The target was the ArnR1-like winged helix-turn-helix domain-containing protein from Listeria grayi.

Target sequence: MLDELKCIMLLSIEAGIQPLASNQSEIAANFPHISFTEGDITKTVSFLKGKNFILEEDQHFRLTAKGNEVVKRIKKARDFM

Starting antibody Fv, numbered sequentially along each chain: VH: QVQLQQSGPELVRPGASVKMSCKASGYNFTRYYMHWVKQRPGQALEWIGMIKPSNGETTLNQKFRGKATLNVDKSSNTAYMQLSSLTSEDSAVYYCARDNYLTFYWGQGTTLTVSS VL: DIQMTQSPASLSASVGETVTITCRASENIDSDLTWYQQKQGKSPQLLVYNADLLEEGVPSRFSGSGSGTQFSLKINSLQPEDFGGYFCQHLYDRPLTFGGGTKLEVK

In silico complex, binder last:
Amino acid sequence: MLDELKCIMLLSIEAGIQPLASNQSEIAANFPHISFTEGDITKTVSFLKGKNFILEEDQHFRLTAKGNEVVKRIKKARDFM
Amino acid sequence: QVQLQQSGPELVRPGASVKMSCKASGYNFTRYYMHWVKQRPGQALEWIGMIKPSNGETTLNQKFRGKATLNVDKSSNTAYMQLSSLTSEDSAVYYCARDNYLTFYWGQGTTLTVSS
Amino acid sequence: DIQMTQSPASLSASVGETVTITCRASENIDSDLTWYQQKQGKSPQLLVYNADLLEEGVPSRFSGSGSGTQFSLKINSLQPEDFGGYFCQHLYDRPLTFGGGTKLEVK
């Protein structure tokens, strides 16, 4: 199941922000009402990779075809405030 | 630990109204749409509608216009549904469900019995 | 409105058999198809979301497939706890609609 943090990470990757602990503040700035830690980023990335939403190439994460489809639906019908 | 705790079973007479509740905990109540779903035995589940907790905006299935009214109380993290002009066709289990982006997180359901 | 047509309405099978349940959407819903199990008197339990993604904790004998308008839930090697109700749902557009359900019974 995708929780809010998993959706945030997918949206961040789609927007060009790598889901790294060092980027926690930049990710959080785009979603100011969501609280999460650097450790939460690491766990979330592992989940998204394991479910084939994202792929790692040369230390960079990108959306798979499945990840892109899911991001499109997250954007389409959700109030993501 | 997300939790949706629905109010207890209701036994009511035809023509009355009933108001049932769904208390949310373990997440930011205003960040997710709340949905309501009707289940009668032997029939497909029916989507009643949804409410945006941040501002109270509702979208109802046309079938339930005039029947269902959705509200929220942000101070108590509680969603409400009122059903009016009750008939035996309103006897069902009613679920609240948090919109979880690709699927629902379901409450335990409230059984409504309308008895003549 | 998008109509979800689920089949079969009931199905008898034995432990160890493999069964398939289908849902057909009246128009394209991409992969926005969710499968639930529902035991009598209980809330729906998520099995598969986004057509083919297995929920955490759901046994791997469950699998979903399909896109567009044709979707299937497959249960390999049925176990005693798998008998009960199953239904599909889409979240593609308003109103949200559900399949009519399948009652899976022991033969």

All structures and binding outcomes here were predicted by computation, not measured.

The first variant carried light D30->E, in CDR-L1, where the aspartate grazed target K72. With this swap, the reference (the starting design) was predicted to be matched as a binder. The longer glutamate reached K72 in a salt bridge, perhaps too exposed to add much, and was not kept.

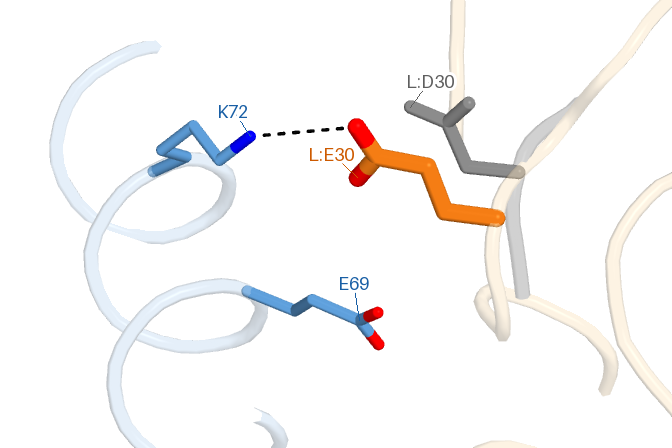
Light D30->E near target E69 and K72, with the old side chain gray, the new one orange and target residues blue. These views use one predicted model apiece and draw its polar contacts as dashes; a bond that most other predictions lack is treated as absent in the text.

Heavy S54->G removed a CDR-H2 side chain that brushed target D79. The variant's predicted binding paralleled that of the reference, which stayed. Glycine made no lasting contact, suggesting that the serine contributed little here.

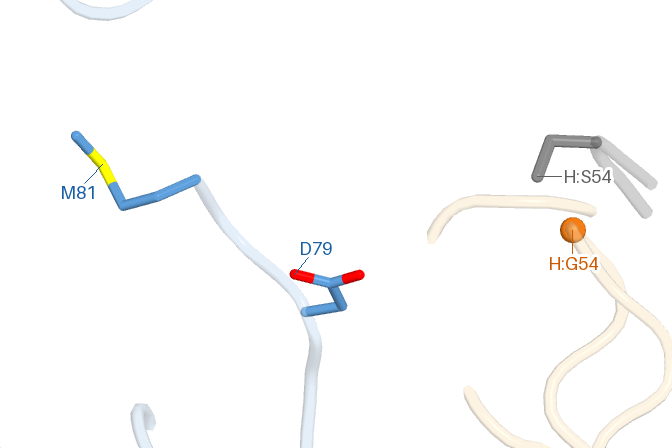
Heavy S54->G near target D79 and M81.

Heavy Y101->E replaced a CDR-H3 ring lying against target C7, R78 and F80. For this binder, the swap was predicted to hinder binding, and it was dropped. The antibody could not be placed reliably, so a charge mismatched to a partly nonpolar site was only a possible explanation.

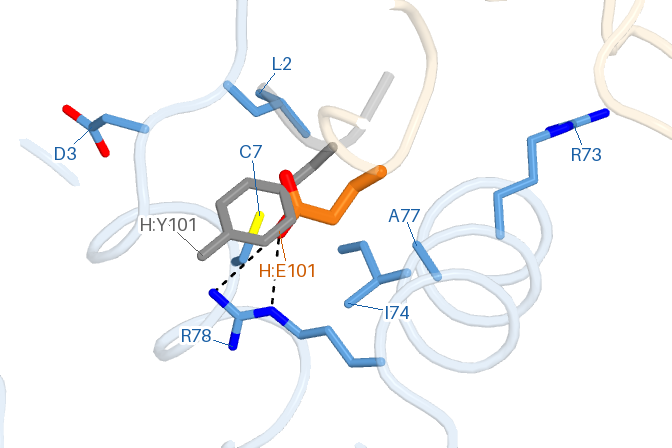
Heavy Y101->E with target C7, I74 and R78.

Heavy Y101->A, at the same site, came with light D30->E, beside target K72, and light D32->T, where the aspartate rested on target R73. With these swaps, the reference was predicted to be outperformed, and all three were kept. Heavy A101 touched target I74, light T32 stayed on R73, and light E30 paired with K72 despite nearing the like-charged E69. Heavy R31 and Y33 gained backbone hydrogen bonds to target D79 and A77, respectively. Removing the ring may have let CDR-H1 settle closer, though this variant isolated no single swap.

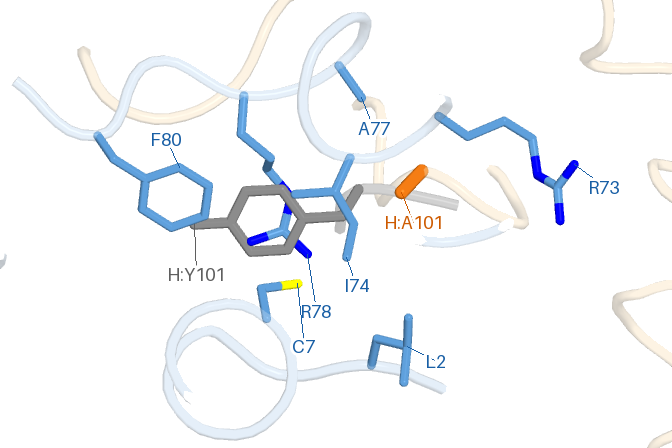
Heavy Y101->A near target C7, I74, R78 and F80.

Light T32->A trimmed the CDR-L1 side chain against target R73. The variant's modelled binding outperformed the reference, which it replaced. Alanine still touched R73, while heavy N100 traded contact with target M1 for a hydrogen bond to the L2 backbone. A smaller neighbor may have accommodated the long arginine more easily.

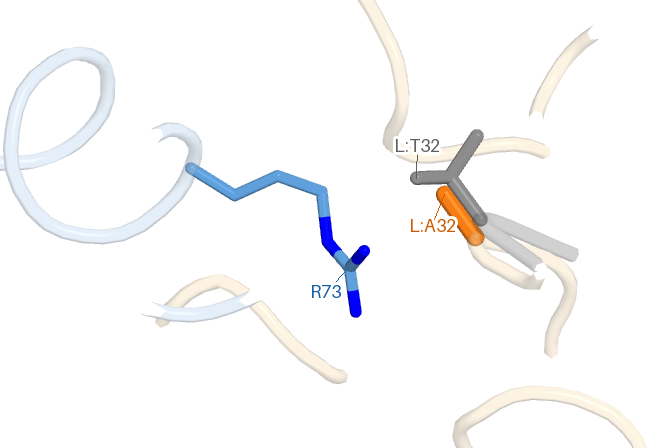
Light T32->A beside target R73.

The next variant combined light Y49->W, L53->D and D93->Q. Framework Y49 had touched target M1 and hydrogen-bonded to its backbone, L53 had lain against target K51 and F53, and D93 had paired with target K76. Together the swaps were predicted to hinder binding, and none was kept. Tryptophan contacted target M1, L2 and F53, and aspartate formed salt bridges with K51 and K66, but glutamine found no stable partner. The lost contacts may have outweighed the new ones.

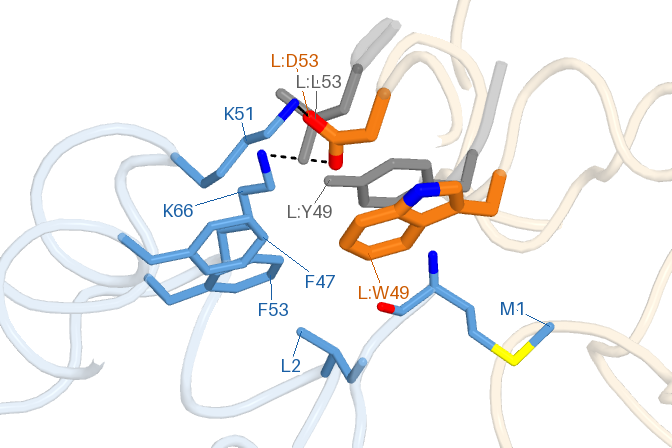
Light Y49->W and L53->D near target M1, K51, F53 and K66.

Heavy T103->D changed a CDR-H3 residue resting on target M1. With this swap, the reference was expected to be outperformed, and the variant took its place. Aspartate stayed on M1, heavy N100 returned to it, and heavy L102 regained target R73. Attraction to the target's amino terminus was conceivable, but no salt bridge appeared to explain the gain.

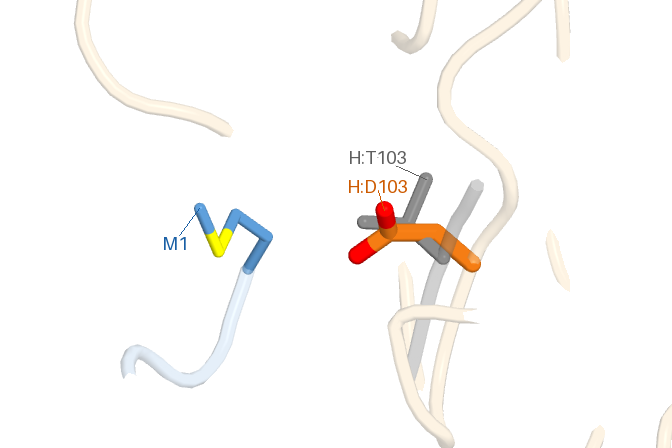
Heavy T103->D beside target M1.

Heavy Y33->P altered a CDR-H1 residue that touched target A77 and shared a backbone hydrogen bond with it. The variant's predicted binding fell far below the reference, and it was discarded. Proline contacted A77 and R78, but it has no amide hydrogen to donate. The A77 bond vanished along with the one between heavy R31 and target D79, likely explaining the loss.

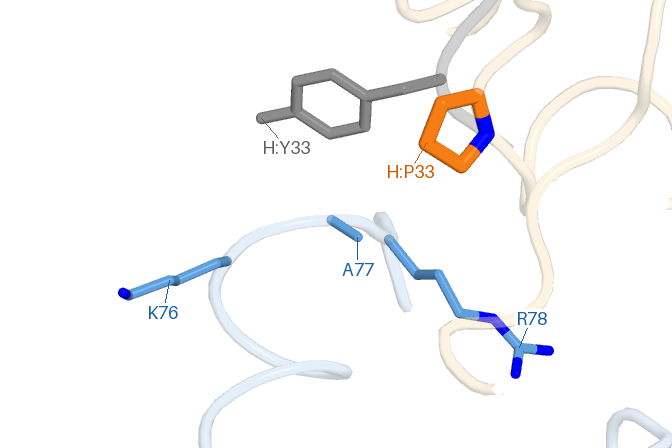
Heavy Y33->P near target K76, A77 and R78.

Heavy A101->Y restored the ring where alanine touched target I74. For this binder, the swap was predicted to hinder binding severely, so alanine stayed. Tyrosine reached target C7, I74 and F80, yet CDR-H1 lost its backbone bonds to A77 and D79. The bulky ring apparently held the neighboring loop away.

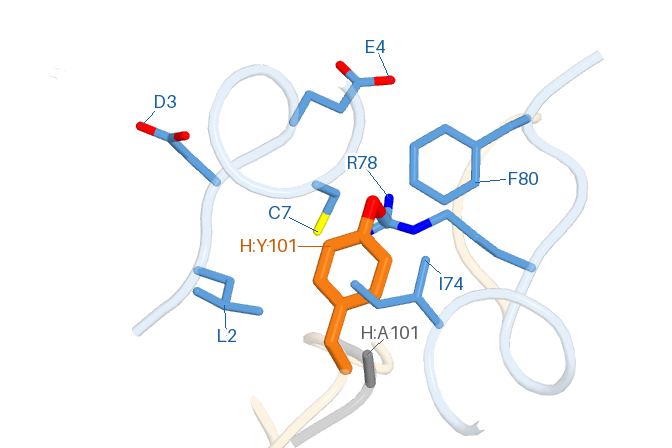
Heavy A101->Y near target C7, I74 and F80.

Heavy R31->S removed an arginine that formed a salt bridge with target E4 and contacted H33 and I34. With this swap, the reference was predicted to be matched, and it remained in place. Serine preserved the backbone bond to target D79 and added one to R78, suggesting that the main chain mattered more here than the charge.

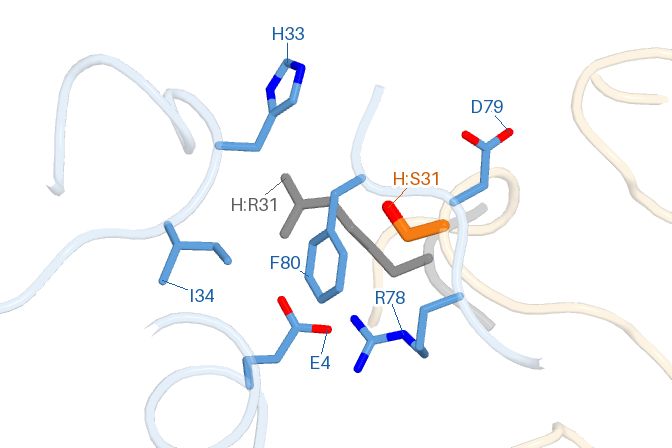
Heavy R31->S near target E4, H33, I34 and D79.

Light Y92->Q changed a CDR-L3 residue whose backbone hydrogen-bonded to target K76. The variant's computed binding paralleled the reference, and tyrosine was retained. The bond survived, presumably because it did not need the ring.

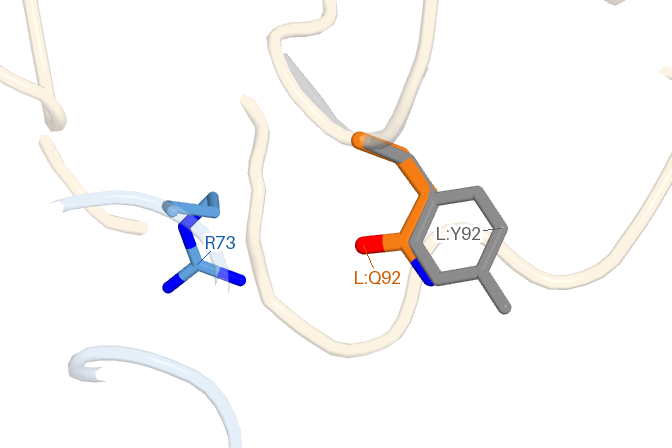
Light Y92->Q near target R73.

Heavy L102->Y enlarged a CDR-H3 side chain nestled among target L2, V70 and R73. The swap was predicted to hinder binding greatly and was rejected. Tyrosine touched the same residues, while heavy D103 lost target M1. The site probably suited leucine's size and nonpolar character, though the contacts alone did not explain so large a drop.

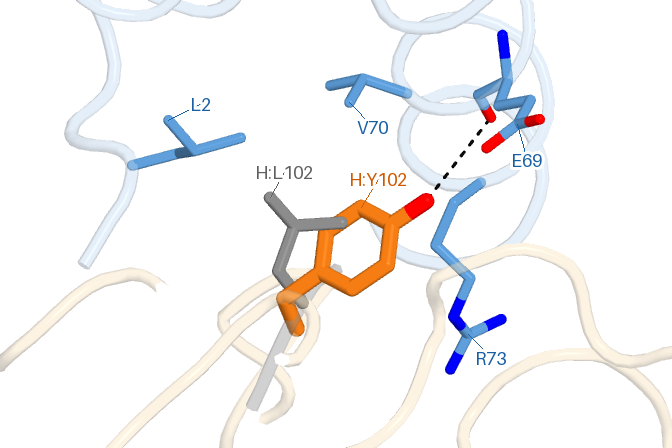
Heavy L102->Y among target L2, V70 and R73.

Heavy Y33->P and A101->Y, at positions touching target A77 and I74, were joined by light L53->I, against target K51 and F53. The reference was predicted to remain by far the better binder. Proline now met target M81, tyrosine met R73 and A77, and isoleucine kept leucine's partners. Heavy R31 lost its backbone bond to target D79. The heavy swaps, each damaging alone, were the likely cause.

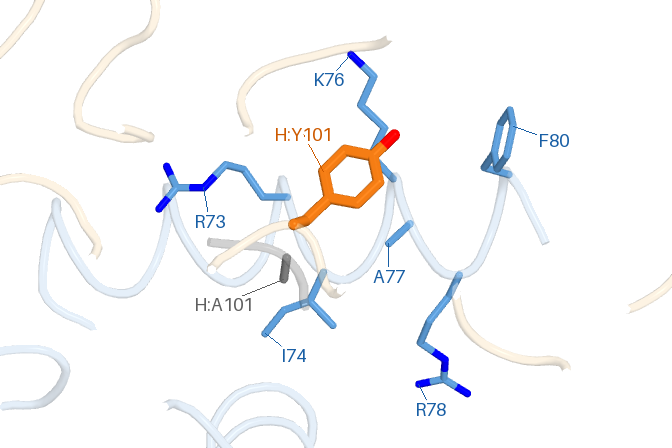
Heavy A101->Y near target R73, I74 and A77.

Heavy D99->R reversed the charge of a CDR-H3 residue against target A77. The variant's predicted binding underperformed the reference, and it was set aside. Arginine reached target F80 and the R78 backbone, but the antibody shifted and CDR-H1 lost its backbone bonds to A77 and D79. The long side chain may not have fitted the earlier arrangement.

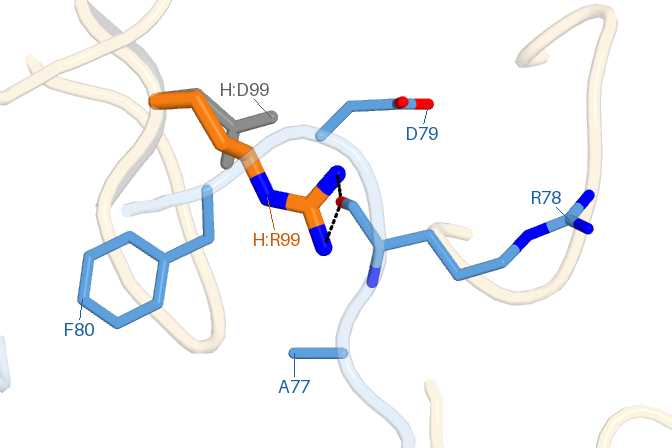
Heavy D99->R near target A77, R78 and F80, with the old binder overlaid on the new pose.

Another variant joined heavy Y33->P, at target A77, and light L53->I, at target K51 and F53, with light L91->D, where the CDR-L3 leucine skimmed target R73. The set was predicted to hinder binding sharply and was dropped. Aspartate formed a salt bridge with R73 and isoleucine kept the same neighbors, but the backbone bonds to A77 and D79 disappeared again. Proline probably dominated, leaving the light swaps' own effects unknown.

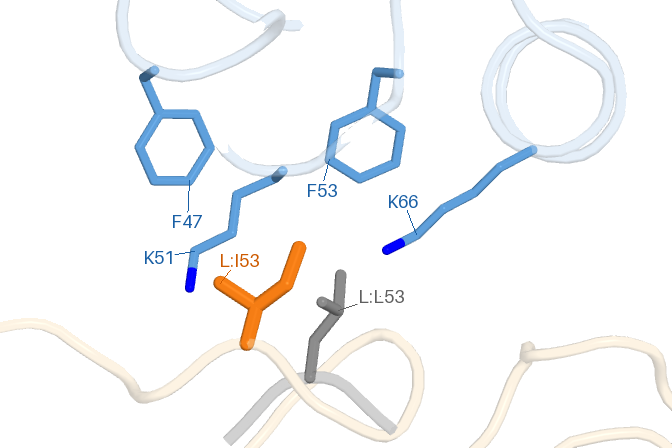
Light L53->I near target F47, K51, F53 and K66.

Heavy R31->D, K52->Y and D103->Y changed residues that, respectively, paired with target E4, paired with D79 and touched M1. The reference was expected to stay much the better binder. Heavy D31 gained a salt bridge to target R78 but sat near the negative E4. Heavy Y52 touched target R78 and D79 without the former charge pairing, and heavy Y103 made no consistent contact. Repulsion and lost anchors may both have contributed.

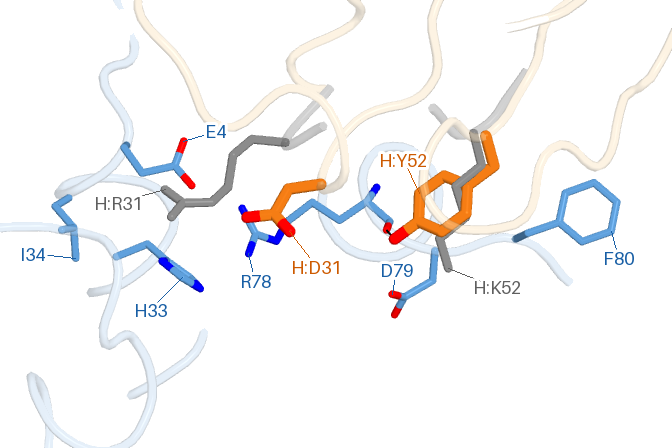
Heavy R31->D and K52->Y near target E4, R78 and D79.

The best design carried heavy Y101->A and T103->D with light D30->E and D32->A. It was predicted to bind far better than the start, with moderate confidence in the modelled interface.

Final sequence: VH: QVQLQQSGPELVRPGASVKMSCKASGYNFTRYYMHWVKQRPGQALEWIGMIKPSNGETTLNQKFRGKATLNVDKSSNTAYMQLSSLTSEDSAVYYCARDNALDFYWGQGTTLTVSS VL: DIQMTQSPASLSASVGETVTITCRASENIESALTWYQQKQGKSPQLLVYNADLLEEGVPSRFSGSGSGTQFSLKINSLQPEDFGGYFCQHLYDRPLTFGGGTKLEVK

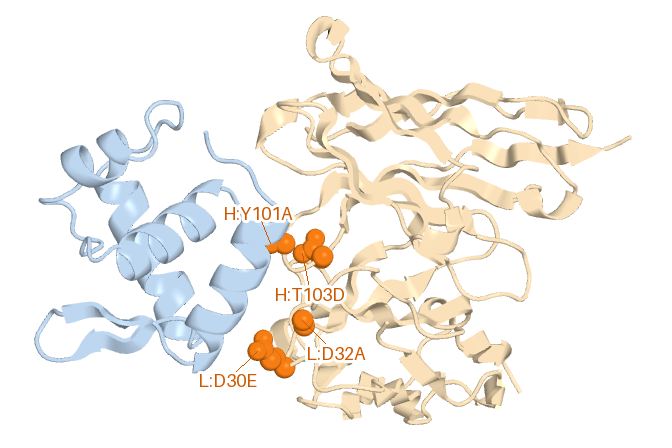
The final complex, with the target pale blue, the binder pale orange and side chains changed from the start as orange spheres.

Overall, the predictions favored a binder whose heavy 31 and 33 backbones bonded to target D79 and A77, with a small, uncharged alanine at heavy 101 against target I74. They preferred leucine at heavy 102 among target L2, V70 and R73, aspartate at heavy 103 beside target M1, and alanine at light 32 against target R73. Salt bridges from heavy K52 to target D79, and from light E30, D52 and D93 to target K72, K66 and K76, completed the interface, though none was shown to help alone. Heavy 31 tolerated serine, and light 92 glutamine. The predictions disfavored heavy-chain proline at 33, arginine at 99, tyrosine or glutamate at 101 and tyrosine at 102. Added side-chain contacts never made up for losing the backbone pairing.